# Fitting a nanobody to a DUF7716 domain

A tryptophan sits on a strand of this DUF7716 domain-containing protein from Comamonadaceae, offering its broad indole ring to a binder. The site also includes a phenylalanine, a proline and charged residues of both signs. Our binder is a nanobody, numbered sequentially rather than by an antibody scheme.

Target sequence: MKNLIELKHAIKSIEKQNGWLYTKESEKLKENSEVFFYTADLNLAPDEEKTIRKKYAEEGFFPYLTKEDIEDIIENLTEQAENPSINDYIKAIIFFHENDAFIEI

Starting nanobody: QVQLVESGGGLVQAGGSLRLSCAASGSIFDVIRLGWYRQAPGKQRELVAAILEDVSTIYADSVKGRFTISRDNAKNTVYLQMNSLKPGDTAVYYCNLRKMSGSSLDRYWGQGTQVTVSS

Structure prediction before any mutation:
């Protein structure tokens, strides 16, 4: 079961989140984008986990980045800039997703 | 773990077609994202096309209607059919594969294949 939250709140509460950030790939991410975190069930086989991901895919949600990726991105941007905005963090998240590299300001 | 080898690049005149292949050394069954990226000299790498969870495809606006991404799971291969090529499509094309491994994301890149479109 997914618990939708806005992306800005996901960023602000990242330390309390676990697993994978799921997003709608059909939409450009913005601060009010609806997202959720999903943690894999250790008792499920890989094909059972794929079935769960396909159910979310039917709703338009796909795994985007891990909680750990997002923490690393936030830390990296905080070291580069004074008082980054939520939109600055979102740009950094999108950049990392597309480039497998941290944004450089 | 997984090696990706791109092929099918080359020199082609504007308006021509090329088909890129990306052969994976292992199963792509549990892959969450298969993508083609490109990088022109002096520019940042950009997404061209991706297959998401084998149910959805996305394309960059600049290639919509001209390029088609596809996969063959039996051959562990991803394809990019490129039609109506333009000089602006000139770049090194990279295959990318993202695989869920427990609670982590494994990311794999190929070595790239050059595509040159002459006017």
């Amino acid at each position: 079961m997914k618990n939708l939250i806005e992306l800005k709140h996901a960023i602000k509460s990242i330390e309390k989140q676990n697993g994978w950030l799921y997003t709608k790939e059909s939409e450009k991410l913005k601060e009010n984008s609806e997202v959720f975190f999903y943690t894999a069930d250790l008792n499920l086989a890989p094909d059972e986990e794929k079935t769960i991901r396909k159910k979310y895919a039917e709703e338009g949600f796909f795994p985007y980045l891990t909680k750990e990726d997002i923490e690393d991105i936030i830390e990296n941007l905080t070291e580069q800039a004074e008082n980054p905005s939520i939109n600055d963090y979102i740009k950094a998240i999108i950049f990392f997703h597309e480039n497998d590299a941290f944004i450089e300001i | 773990q997984v090696q990706l080898v791109e092929s099918g690049g080359g020199l082609v005149q504007a308006g021509g077609s090329l088909r890129l292949s990306c052969a994976a050394s292992g199963s792509i069954f549990d892959v969450i994202r298969l993508g083609w990226y490109r990088q022109a000299p002096g520019k940042q790498r950009e997404l061209v096309a991706a297959i998401l969870e084998d149910v959805s495809t996305i394309y960059a606006d600049s290639v919509k209607g001209r390029f088609t991404i596809s996969r063959d799971n039996a051959k562990n291969t991803v394809y990019l059919q490129m039609n109506s090529l333009k000089p602006g499509d000139t770049a090194v094309y990279y295959c990318n594969l993202r695989k869920m491994s427990g609670s982590s994301l494994d990311r794999y890149w190929g070595q790239g294949t050059q595509v040159t479109v002459s006017s």

All structures and outcomes here come from computational prediction and may not match real binding.

At the start, the binder's I32 and M100 rest on that tryptophan, the target's W20, along with its R53 and P63. CDR2 covers the target's F62, while CDR3 and the framework meet its H97 to D100 stretch. Each mutant is built from, and compared with, the best design so far, which we call the working design.

## CDR3 and the target's acidic edge

The R107→S change is predicted to hurt binding badly. In CDR3, R107 forms salt bridges with the target's D69 and D100, and with serine there the model finds no reliable pose. The starting design may lean on this long, charged side chain, though other backgrounds need not.

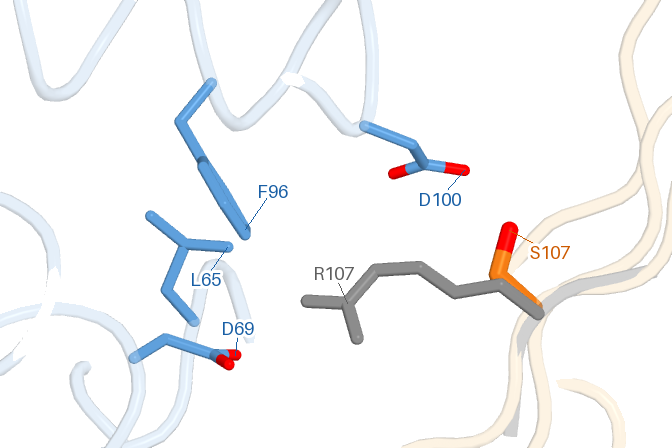
R107→S laid onto the earlier pose near the target's L65, D69 and D100, with the old side chain gray, the new one orange and target residues blue. Only one of the repeated predictions is pictured each time, with dashes for its possible hydrogen bonds; a bond that most other predictions lack is treated as absent in the text.

As long as R98→K/G102→Q/S104→H is included, the binder is expected to underperform the working design. R98 hydrogen-bonds to the side chain and backbone of the target's H97 and pairs with its D100. Lysine keeps the charge but only grazes H97, which suggests arginine's branched tip matters. Elsewhere in CDR3, Q102 gains contact with the target's L42 and H104 stays peripheral, so the blame cannot be pinned on one mutation.

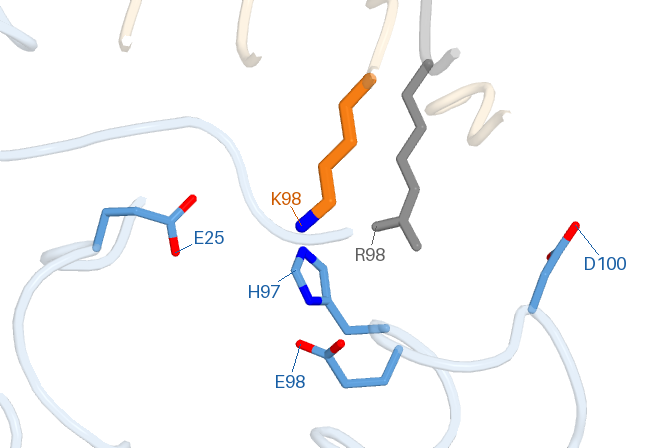
R98→K beside the target's H97, E98 and D100.

## CDR1 and its partners

Carrying L34→M, the modelled complex appears less stable than the working design. Neither side chain at this CDR1 position touches the target steadily, so the effect is probably indirect. The binder's F29 and D54 lose their polar links to the target's K50, and a new salt bridge from its D30 to the target's R53 apparently does not compensate.

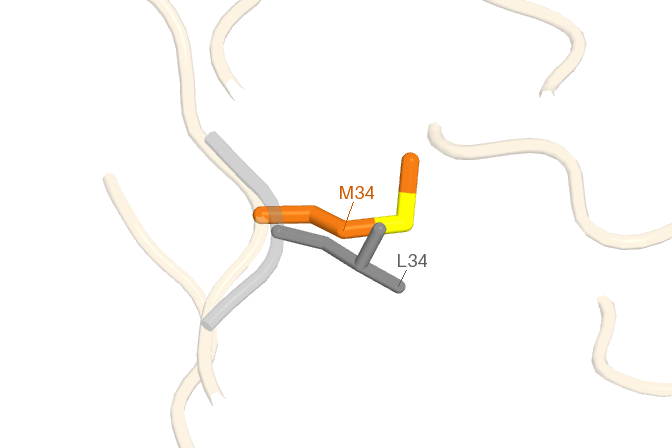
L34→M, with no target residue close enough to draw.

Under F29→L/L105→W, predicted binding is worse. F29 lies against the target's K50 and hydrogen-bonds to it through the backbone, whereas leucine drifts out of contact. In CDR3, W105 keeps the old leucine's contact with the target's W20, reaches L65 and hydrogen-bonds to D69. The binder's I32, however, slips off the target's R53. Extra contacts in one loop do not guarantee a better interface.

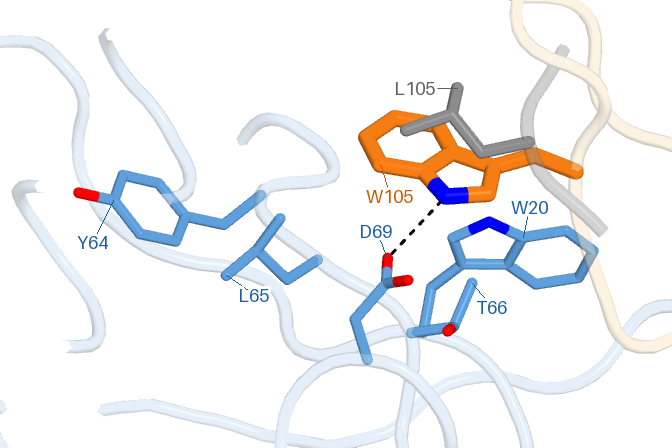
L105→W among the target's W20, L65 and D69.

The F29→M/R107→K change is predicted to be neutral for binding. M29 only brushes the target's K50. K107 keeps the salt bridge to the target's D100 but not to D69, and the binder's R98 lets go of D100. Lysine seems an adequate substitute here, and the ring at position 29 looks dispensable in this combination.

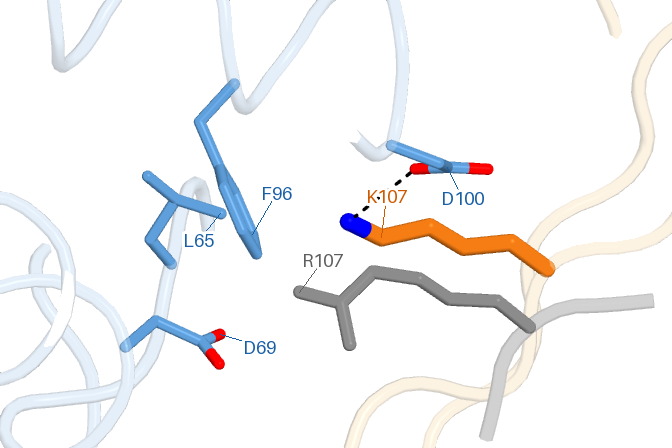
R107→K near the target's D69 and D100.

## CDR2 and the loops beside it

With E53→Q/R98→H included, the binder is expected to fall far behind the working design. The binder's E53, in CDR2, lies against the target's F62 and forms a salt bridge with its R53. Glutamine removes that charge, while histidine at 98 shortens the side chain that holds the target's H97. No dependable pose emerges, and either loss could be responsible.

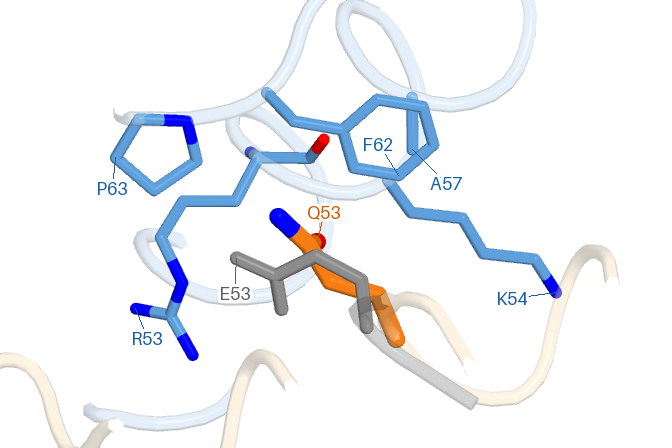
E53→Q beside the target's R53, K54 and F62.

Carrying R33→N/S56→A/G102→S, the complex appears less stable in the model. R33, in CDR1, pairs with the target's E98, but the shorter, neutral asparagine finds no steady partner. A56 and S102 only skim the target's F62 and E68, respectively. The binder's V55 also leaves F62, and its R98 loses the bond to the target's H97 backbone, suggesting a wider loosening.

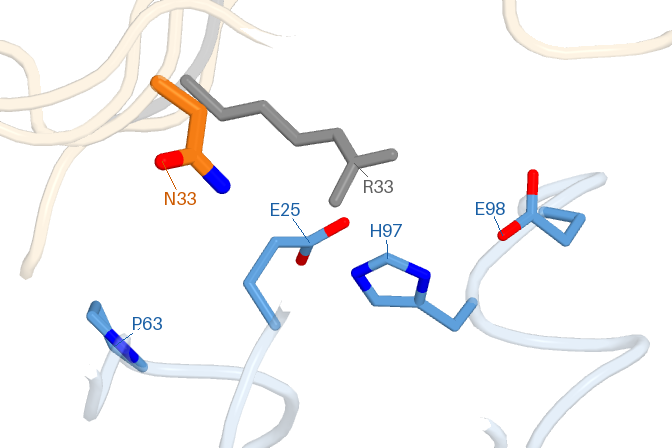
R33→N near the target's E25, H97 and E98.

Under D54→G/R107→K, predicted binding is essentially unaffected. Glycine removes CDR2's salt bridge to the target's K50, but the binder's D30 now pairs with both K50 and R53 on the target. One acid may be standing in for another. K107 again keeps the link to the target's D100.

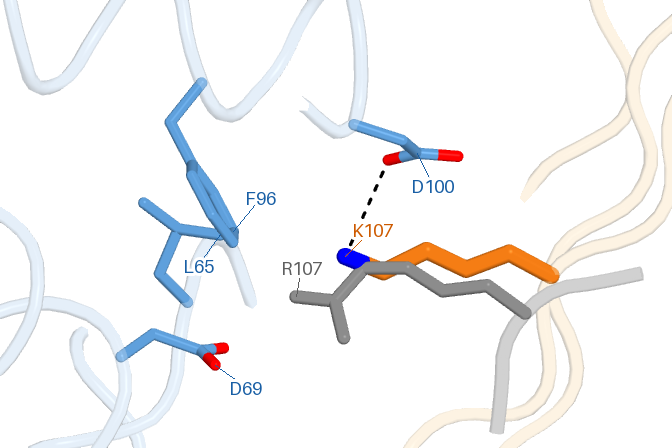
R107→K with the target's L65, D69, F96 and D100.

The L52→M change is predicted to hurt binding. L52, in CDR2, sits against the target's F62, and with methionine the pose becomes uncertain. Both are hydrophobic, so the ring may favor leucine's compact, branched shape over a longer, more flexible chain.

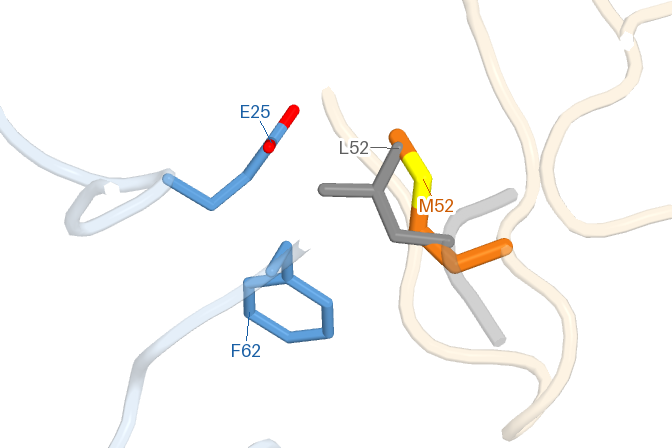
L52→M next to the target's E25 and F62.

As long as I58→Y is included, the binder is expected to trail the working design. I58, at the edge of CDR2, only grazes the target's E25, and tyrosine makes no steady contact at all. The contacts do not explain the drop.

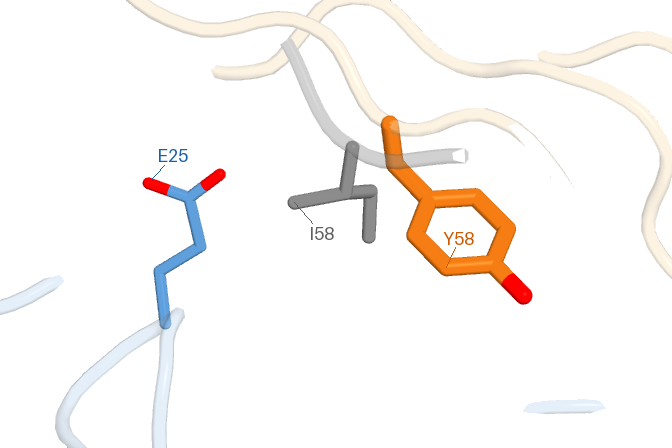
I58→Y near the target's E25.

## CDR3 and the rim of the site

Carrying R33→D/R107→P, the modelled complex appears far less stable, with no trustworthy pose. Both arginines had paired with target acids: R33 with E98, and R107 with D69 and D100. Aspartate could repel E98, while proline removes a charge and constrains the CDR3 backbone. Their effects cannot be separated.

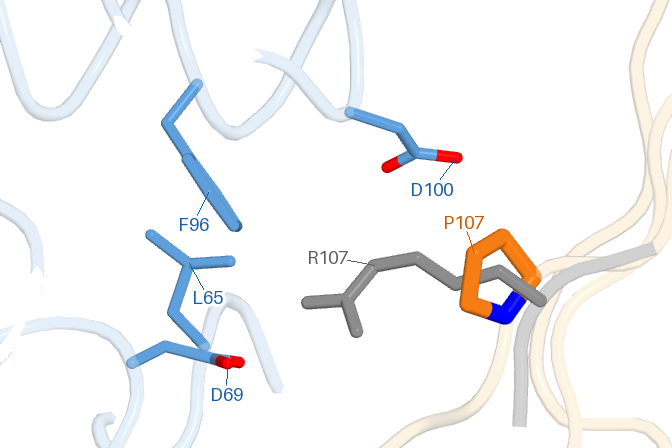
R107→P laid onto the earlier pose near the target's D69 and D100.

Under S103→N, predicted binding is far better. S103, in CDR3, only brushes the target's W20, T66 and E68. Asparagine settles against the target's G19 and A40 and hydrogen-bonds to the A40 backbone, while the binder's D30 gains a salt bridge to the target's R53. The amide seems to have the reach and polarity for a backbone site that serine misses. This mutant becomes the working design.

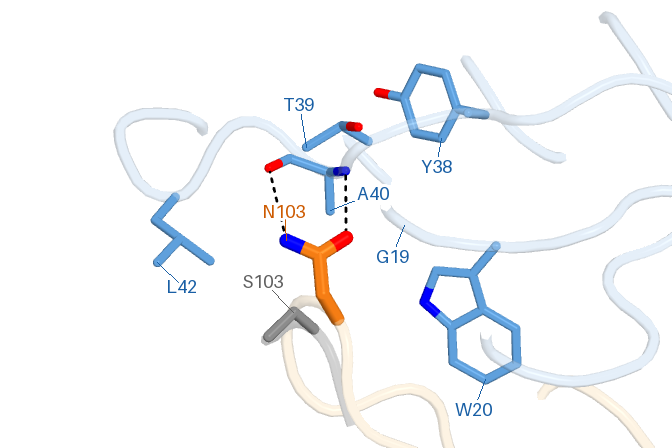
S103→N among the target's G19, W20 and A40.

The S56→A/K99→R/D106→L change is predicted to help binding. A56 rests on the target's F62 as serine did, and CDR3 positions 99 and 106 make no steady target contact before or after. The binder's R33 even loses its salt bridge to the target's E98. The contacts leave the gain unexplained, though shedding an aspartate might suit the target's acidic edge. All three mutations are carried forward.

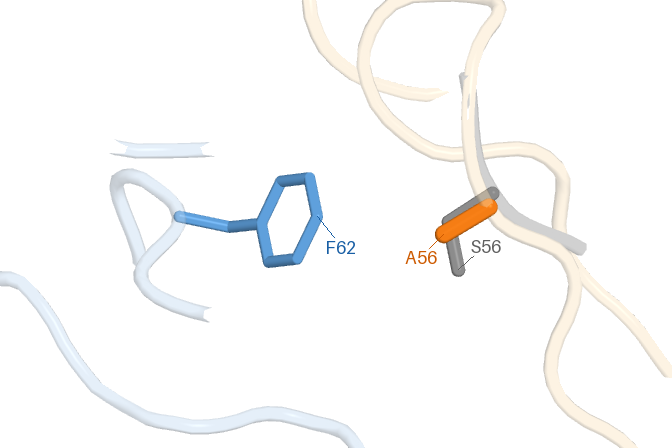
S56→A against the target's F62.

With S104→T/R107→N included, the binder is expected to outbind the working design. T104, like serine, only skims the target's W20 and T66. N107 gives up the salt bridges to the target's D69 and D100, keeping just a light touch on D100. Meanwhile the framework's R45 gains hydrogen bonds to the target's E98 and N99. Position 107 evidently needs no charge in this background, perhaps because other contacts now secure the pose. Both mutations join the working design.

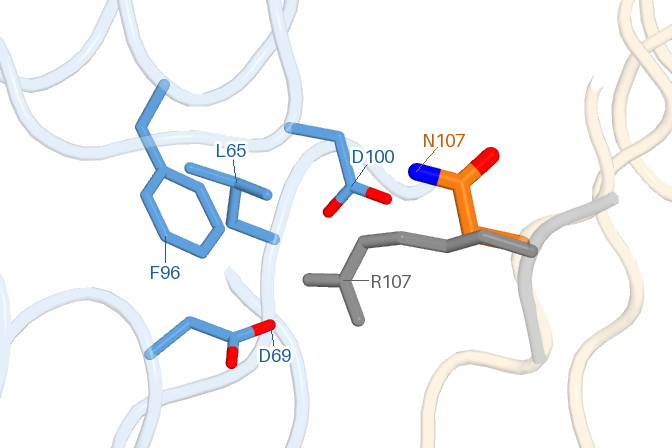
R107→N near the target's D69 and D100.

Carrying R98→Q/N107→T, the complex appears much less stable in the model. Glutamine loses arginine's whole hold on the target's H97, while T107 grazes the target's D100 much as asparagine did. The framework's Y37 and R45 also stop resting on the target's E98 and N99. Losing R98 is the likelier cause, although it is not tested alone.

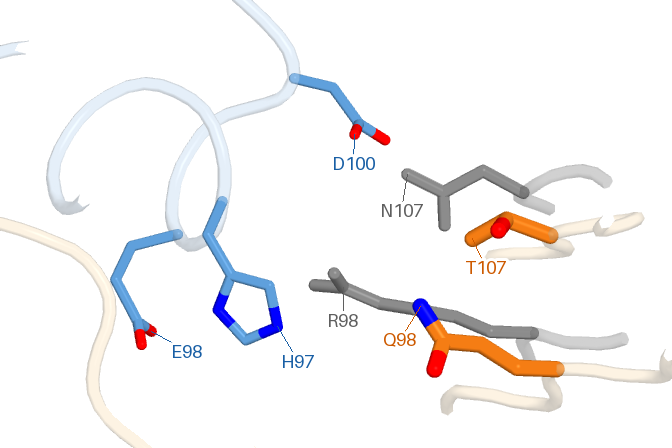
R98→Q/N107→T beside the target's H97, E98 and D100.

Under D54→Y/N103→Y, predicted binding is far worse. Y54 loses the salt bridge to the target's K50, and Y103 lies against the target's T39 instead of bonding to its A40 backbone. The binder's D30, I32 and E53 all lose contacts with the target's R53. Since D54 was expendable in an earlier mutant, the likelier problems are the lost N103 bond or the bulk of the rings.

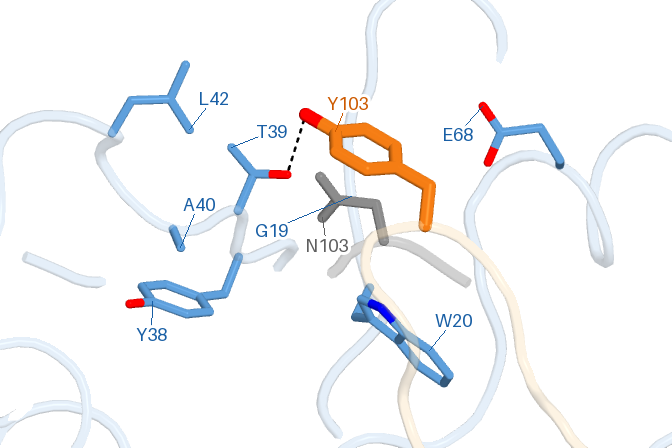
N103→Y among the target's G19, T39 and A40.

The N103→F/T104→I change is predicted to hurt binding. Phenylalanine's side chain cannot hydrogen-bond to the target's A40 and only brushes its W20, L42 and T66, while I104 remains marginal. The binder's I32 also leaves W20, and its W109 loses a hydrogen bond to the target's D100. This spot seems to favor a well-placed polar group over hydrophobic bulk.

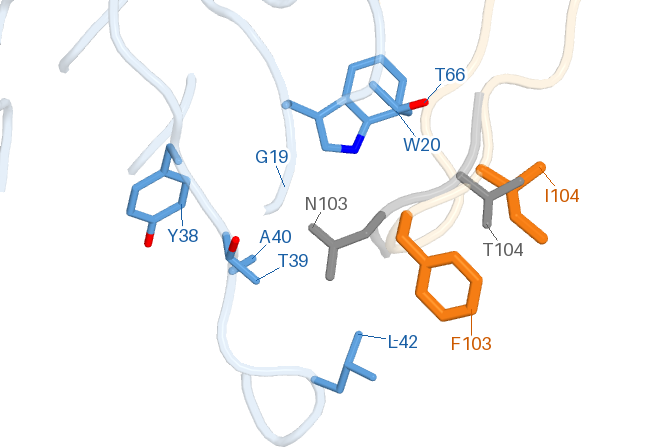
N103→F/T104→I near the target's W20, A40, L42 and T66.

## Around the target's R53 and F62

As long as F29→Y/E53→W is included, the binder is expected to underperform the working design by a wide margin. By now F29 only grazes the target's K50, whereas E53 pairs with the target's R53, lies against F62 and bonds to K54 through its backbone. The model cannot place this mutant reliably. Replacing that well-connected acid with a large neutral ring is the more plausible cause.

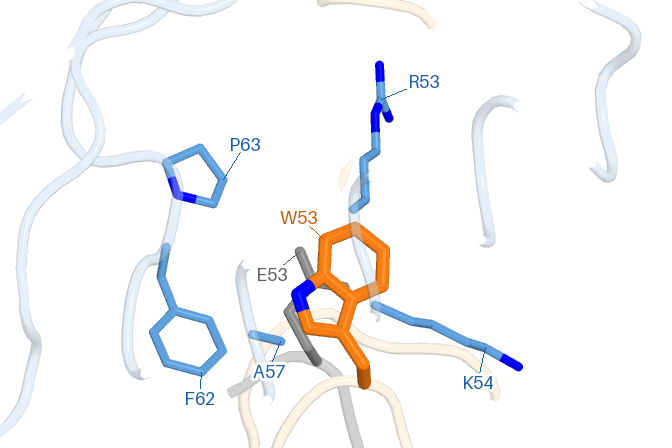
E53→W beside the target's R53, K54 and F62.

Carrying I32→E/R98→T/T104→L, the modelled complex appears far less stable. I32 nestles against the target's W20, R53 and P63. Glutamate gains a salt bridge to R53 but leaves W20 and P63, and the whole pose shifts. T98 abandons the target's H97, ending up on its F62 along with E32, while L104 only skims W20. The new ion pair probably cannot offset losing both a hydrophobic contact and the hold on H97.

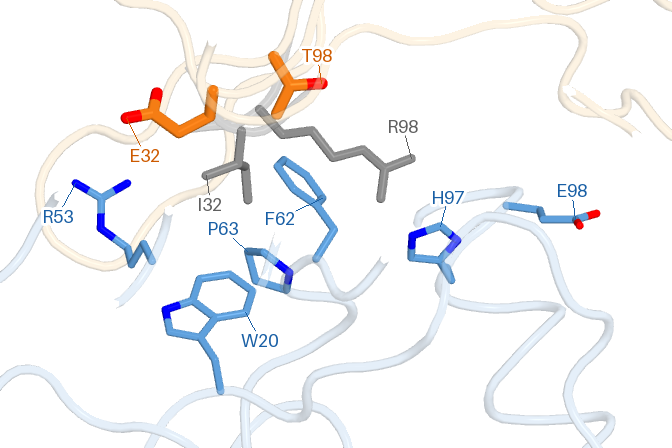
I32→E/R98→T with the target's W20, R53, F62 and H97.

## What this target asks of a binder

The best design overall carries S56→A/K99→R/S103→N/S104→T/D106→L/R107→N. It has a confidently modelled interface and is predicted to bind far better than the starting nanobody.

Final sequence: QVQLVESGGGLVQAGGSLRLSCAASGSIFDVIRLGWYRQAPGKQRELVAAILEDVATIYADSVKGRFTISRDNAKNTVYLQMNSLKPGDTAVYYCNLRRMSGNTLLNYWGQGTQVTVSS

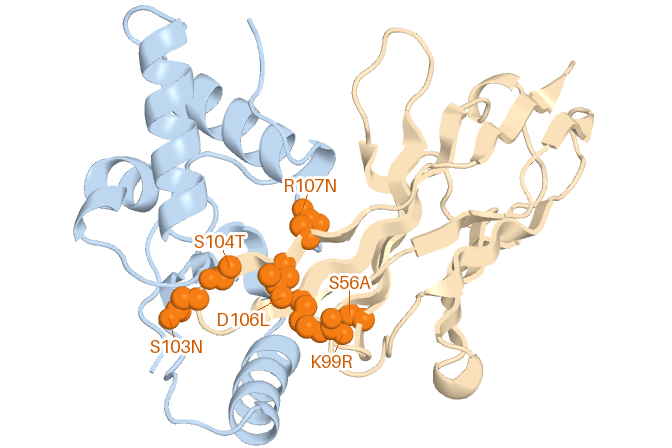
The final complex, with the target pale blue, the binder pale orange and side chains that differ from the start as orange spheres.

The predictions favor a hydrophobic center, with the binder's I32, M100 and L105 on the target's W20, and its L52, V55 and A56 on F62. Of these, only the preference for leucine over methionine at 52 is tested in isolation.

Around that center, they favor specific polar partners. The clearest is asparagine at binder position 103, bonded to the target's A40 backbone. Arginine at 98 holds the target's H97, and every mutant replacing it fares worse in the model, though always alongside other mutations. The binder's E53 and D30 supply negative charge to the target's R53, with D30 and D54 meeting K50. The framework's Y37, Q44, R45 and W109 line the target's F95 to D100 stretch.

Position 107 depends on context: serine is predicted to be very costly at the start, lysine is tolerated, and asparagine appears in the final design. The predictions argue against aromatic rings at 103, losing the acid at 53 or the arginine at 98, and putting charge at 32. Even positions with little or no target contact, such as 34 and 58, are not free to change.